The target was an HTH arsR-type domain-containing protein.

Target sequence: MQDAADDASELLKALANRHRLLILCQLIDGERSVGQLAEFLGIRDSTVSQHLALLRRDRIIAGRRDGQTIWYRIESEPARNVIAALYGSFCAV

Starting minibinder: SIDVEELAGLSREELISYAKRYLKKNGVSDEEKLLALAVFAVIFLARGESVEEVREVIKEILSA

Every structure and effect on binding described here came from computation, not experiment.

With the swap L45V, predicted binding came out far weaker than for the starting design. The binder's Leu45, on helix 3, had rested against target Asn81 and Val82, whereas the mutant could not be placed reliably. Valine is one carbon shorter and may have failed to reach them. Leucine stayed.

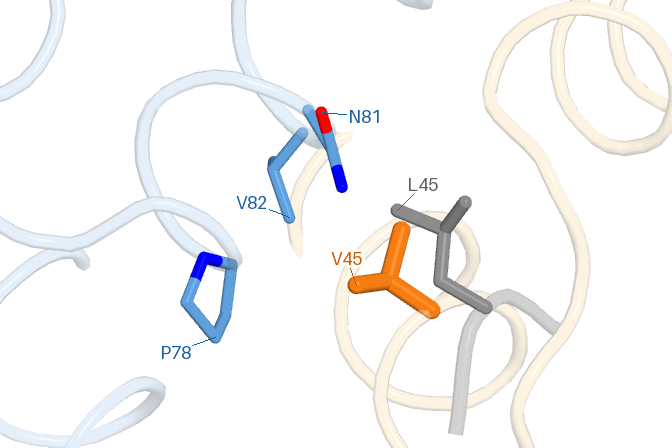
L45V beside target Pro78, Asn81 and Val82, with the old side chain gray, the new one orange and target residues blue. The close-ups each come from a single predicted structure, whose polar contacts are dashed; the text goes by what most predictions agree on, which may be fewer bonds.

Computationally, the binder carrying D30E bound comparably to the starting design. Neither aspartate nor the longer, equally charged glutamate made steady contact with the target from this helix 3 position. The swap was not kept.

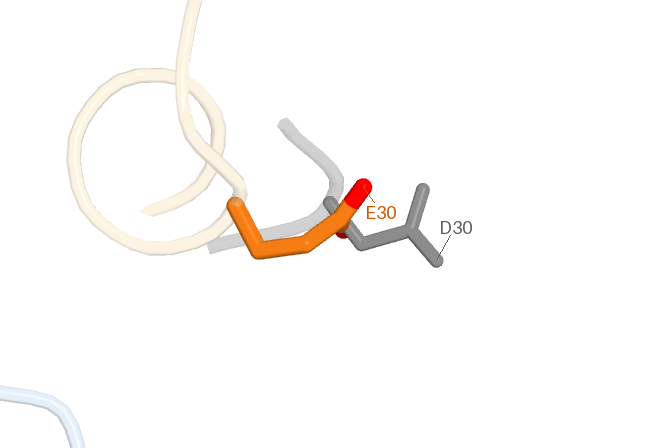
D30E, with no target residue near enough to draw.

The V39L and L45W mutant was expected to bind far less tightly than the starting design. On helix 3, Val39 had touched target Leu12, and Leu45 target Asn81 and Val82, but now no dependable binding arrangement emerged. Either larger side chain could have crowded the interface, and both were dropped.

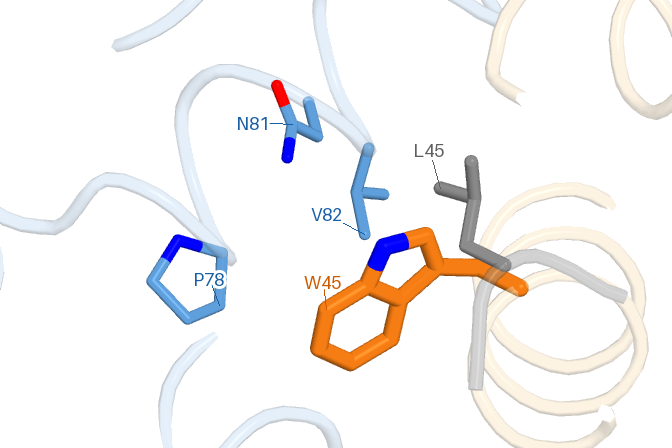
L45W beside target Pro78, Asn81 and Val82.

The predicted outcome of E5I with A38L was a more stable complex, making this the best design so far. Ala38, on helix 3, had only grazed target Leu12, Val82 and Leu86; leucine settled against target Leu15, Leu21 and Leu86, plausibly filling a hydrophobic hollow. Binder Ile58 lost its contact with target Ala85. Position 5, on helix 1, had no steady target contact before or after, but the swaps came together, so neither earned sole credit.

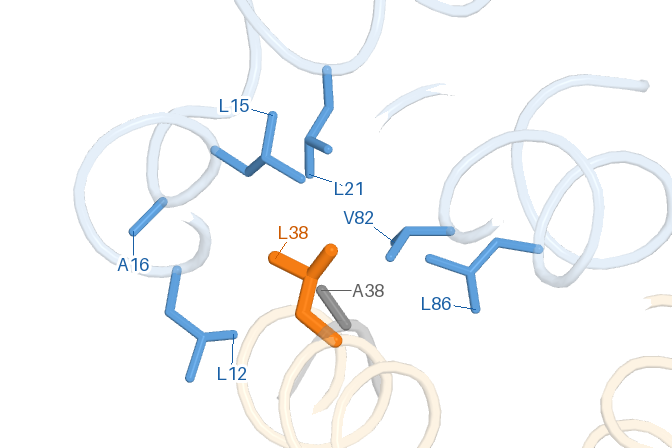
A38L among target Leu12, Leu15, Ala16, Leu21, Val82 and Leu86.

The D30E mutant of this new design was predicted to show far weaker binding than its parent. Binder Asp30 still had no steady target partner, yet glutamate left the complex without a reliable model, and was discarded. The contacts did not explain why a previously neutral swap now mattered.

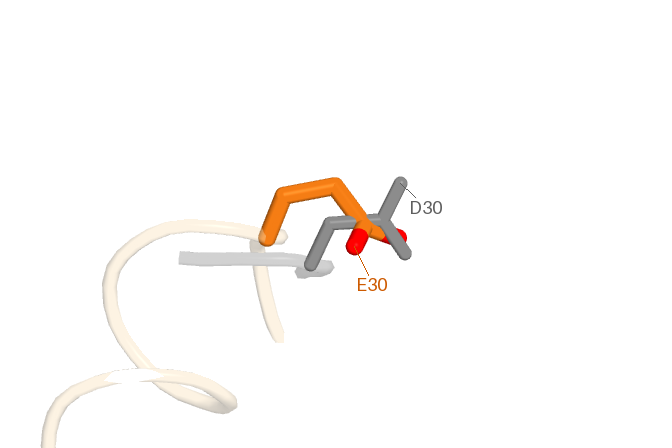
D30E, with no target residue within drawing distance.

With L35Y and L37F, both on helix 3, modelled binding came out about equal to the best design so far. Tyr35 lay against target Ala16, as leucine had. Phe37 gained packing against target Phe90, where Leu37 had only brushed target Leu86, but binder Val42 lost target Ala8. Gain and loss may have cancelled, and the pair was not kept.

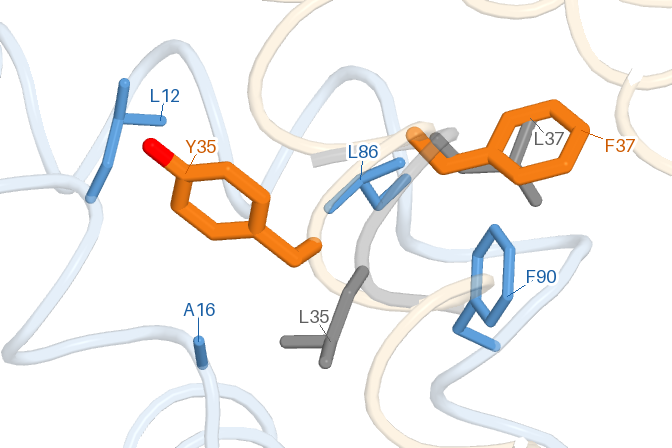
L35Y and L37F beside target Leu12, Ala16, Leu86 and Phe90.

In the computation, the binder carrying L35V and L45A bound far less favorably than the best design so far. Leu35 had covered target Ala16, and Leu45 target Asn81 and Val82; with both shortened, no convincing placement remained. Lost nonpolar packing was a likely cause, consistent with L45V, though the blame could not be divided. Both leucines stayed.

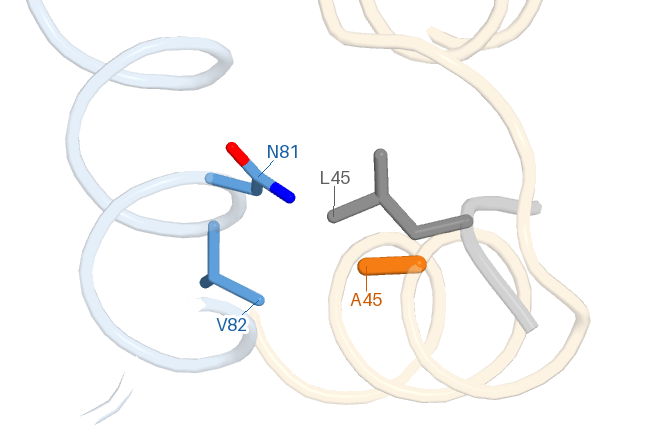
L45A beside target Asn81 and Val82.

The V4Y and L37F mutant was expected to bind more tightly, and became the best design so far. On helix 1, Val4 had scarcely reached target Leu12, while the larger tyrosine lay against target Ala8 and Leu12. Binder Phe37 again met target Phe90, pairing aromatic rings. Binder Leu38 also gained target Ala16, and binder Leu62 gained target Phe90. Because L37F had brought no net gain alongside L35Y, the new Tyr4 may have mattered, but neither swap was tested alone.

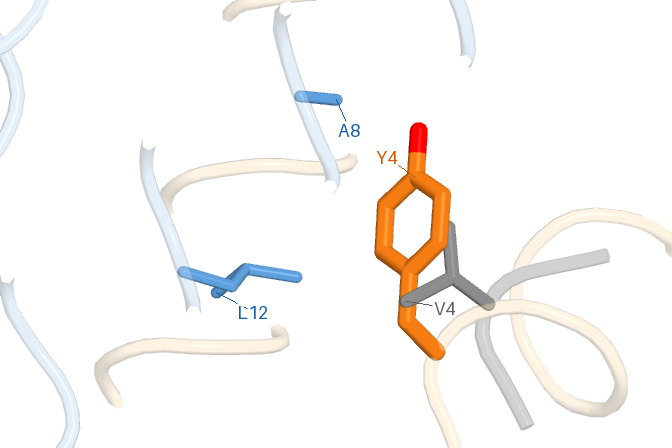
V4Y beside target Ala8 and Leu12.

The computed effect of V51W was to destabilize the complex greatly relative to the best design so far. Val51, on helix 4, had nestled against target Asn81, Ala84 and Ala85, and the mutant had no trustworthy bound structure. Small alanines let helices approach closely, probably leaving no room for tryptophan. Valine stayed.

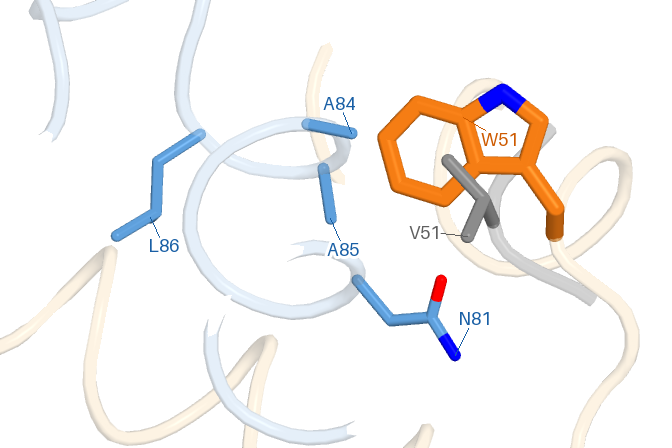
V51W laid onto the earlier design's pose, beside target Asn81, Ala84, Ala85 and Leu86.

The I5R mutant was predicted to show far weaker binding than the best design so far, and was dropped. Neither residue at binder position 5 touched the target steadily, although binder Leu38 lost target Ala16. That hardly explained so large a drop; the charged side chain may have disturbed how helix 1 sat within the binder.

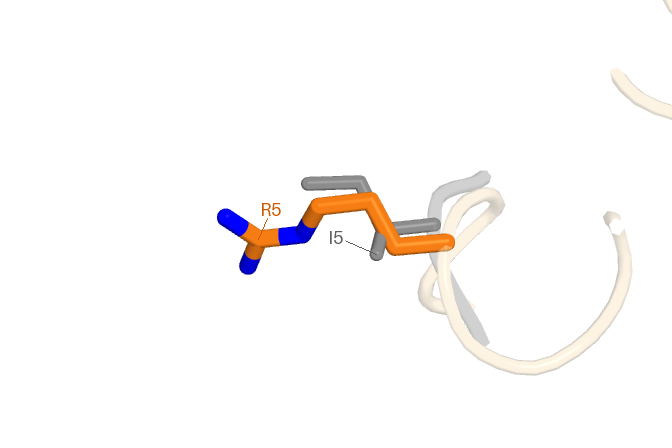
I5R, with no target residue close enough to show.

With L62K, predicted binding came out weaker than for the best design so far. Leu62, on helix 4, had leaned on target Phe90. Lysine instead lay against target Ser89 and hydrogen-bonded to its backbone. That bond, which must compete with water, apparently did not repay the lost hydrophobic contact, so leucine stayed.

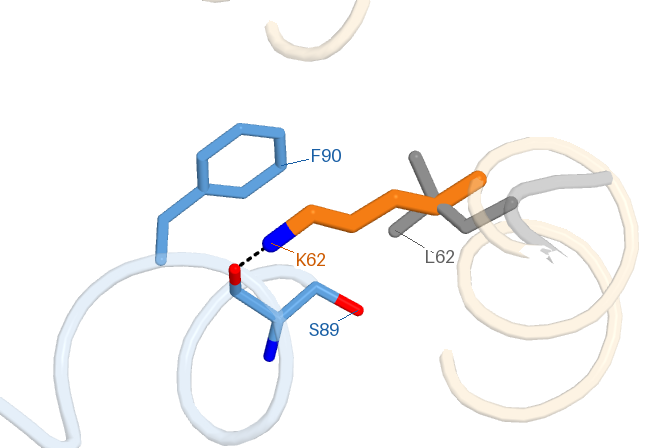
L62K beside target Ser89 and Phe90.

Computationally, the binder carrying L34G and R55M bound much less favorably than the best design so far. Leu34, on helix 3, had contacted target Arg18, Leu21 and Phe90, while Arg55, on helix 4, had hydrogen-bonded to the backbone of target Ala84. The mutant could not be positioned with confidence. Glycine removes packing and loosens helices, and methionine's side chain cannot donate that bond, so either might have been responsible. Neither was kept.

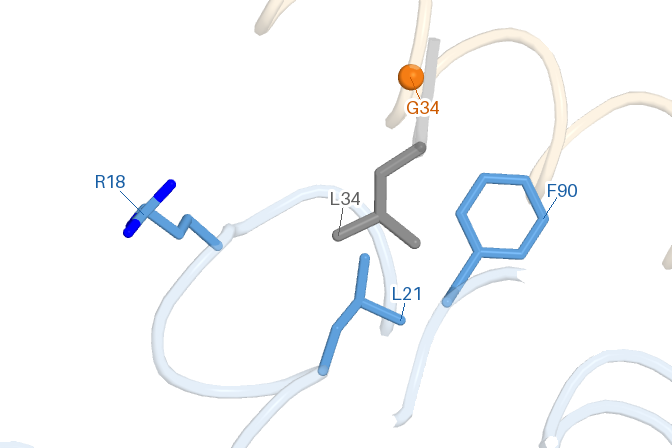
L34G beside target Arg18, Leu21 and Phe90.

The L38I mutant was expected to bind far less tightly than the best design so far. Binder Leu38 had touched target Leu12, Leu15, Ala16 and Leu21, of which isoleucine retained only Leu15 and Leu21. Binder Val42 also lost target Val82, although binder Ile58 regained target Ala85. Isoleucine matches leucine in size but branches nearer the backbone, suggesting that shape mattered here. Leucine stayed.

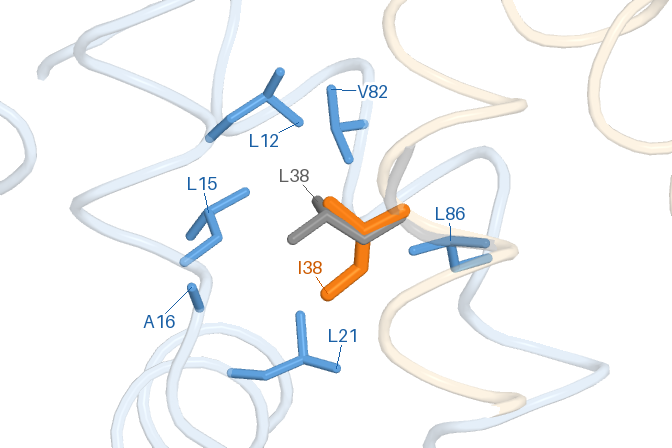
L38I among target Leu12, Leu15, Ala16, Leu21, Val82 and Leu86.

The predicted outcome of V54M with R55V was a far less stable complex than for the best design so far. On helix 4, Val54 had sat against target Ala85 and Arg55 had bonded to the backbone of target Ala84; afterwards, no reliable arrangement was found. Methionine may have crowded the surface, or valine's inability to make that bond may have hurt. Both were dropped.

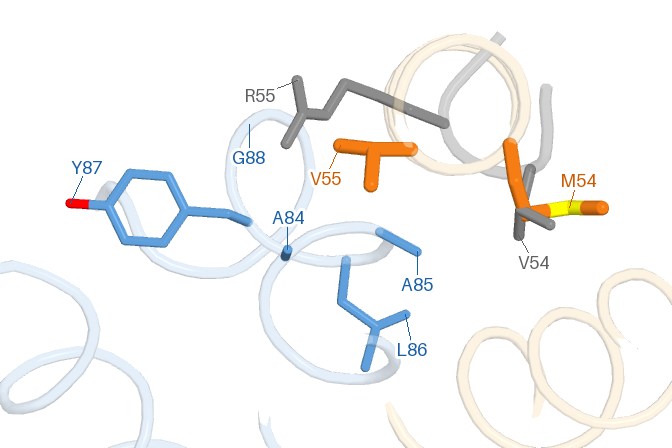
V54M and R55V laid onto the earlier design's pose, beside target Ala84, Ala85, Leu86, Tyr87 and Gly88.

The R55Q mutant was predicted to show stronger binding, and became the best design so far. Glutamine preserved the hydrogen bond to the backbone of target Ala84 and added packing against target Ala85, while binder Leu38 picked up target Leu86. A shorter, uncharged donor seemed to suit this largely nonpolar patch better than arginine.

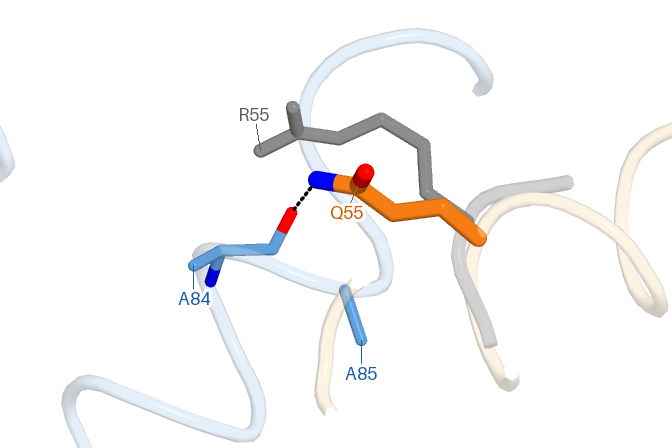
R55Q beside target Ala84 and Ala85.

With L38M and V51T, modelled binding came out weaker than for the best design so far. Binder Met38 held target Leu12, Leu15, Ala16 and Leu21 but lost target Leu86, as did binder Ala41. Binder Thr51 held target Asn81 and Ala84 but lost Ala85. Either methionine's flexibility or threonine's polar hydroxyl could have loosened the fit, and neither swap was kept.

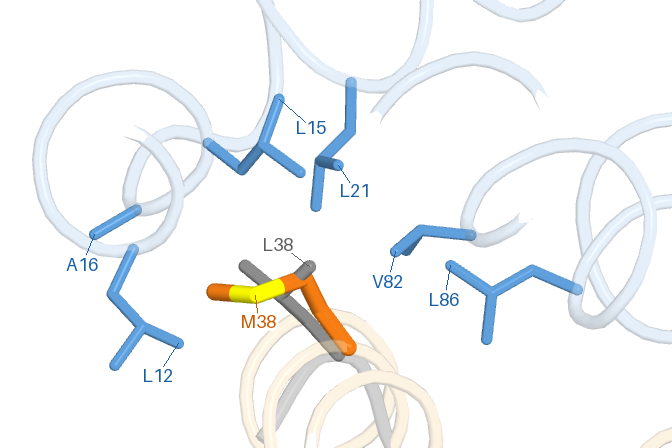
L38M among target Leu12, Leu15, Ala16, Leu21, Val82 and Leu86.

The best design overall carried V4Y, E5I, L37F, A38L and R55Q. Its interface was modelled with confidence, and its predicted binding was far stronger than at the start.

Final sequence: SIDYIELAGLSREELISYAKRYLKKNGVSDEEKLLAFLVFAVIFLARGESVEEVQEVIKEILSA

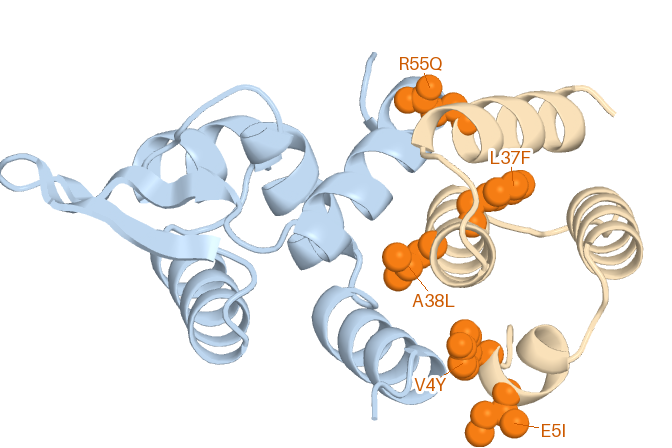
The whole final complex, with the target pale blue, the binder pale orange and side chains that differ from the start as orange spheres.

The predictions favored a closely fitted hydrophobic face on binder helices 3 and 4. At its center, binder Leu38 spanned target Leu12, Leu15, Ala16, Leu21 and Leu86. Binder Leu34, Phe37 and Leu62 gathered around target Phe90, binder Tyr4 and Val42 covered target Ala8 and Leu12, and binder Leu45 met target Asn81 and Val82. Against target Ala84 and Ala85, the models preferred compact valines at binder positions 51 and 54, with a neutral hydrogen-bond donor, glutamine, at 55.

On the binder, the predictions argued against shortening Leu45, branching near the backbone at 38, a bulky ring at 51, and a positive charge at 62 or 5. Even positions without steady target contact, such as 5 and 30, were not free to change.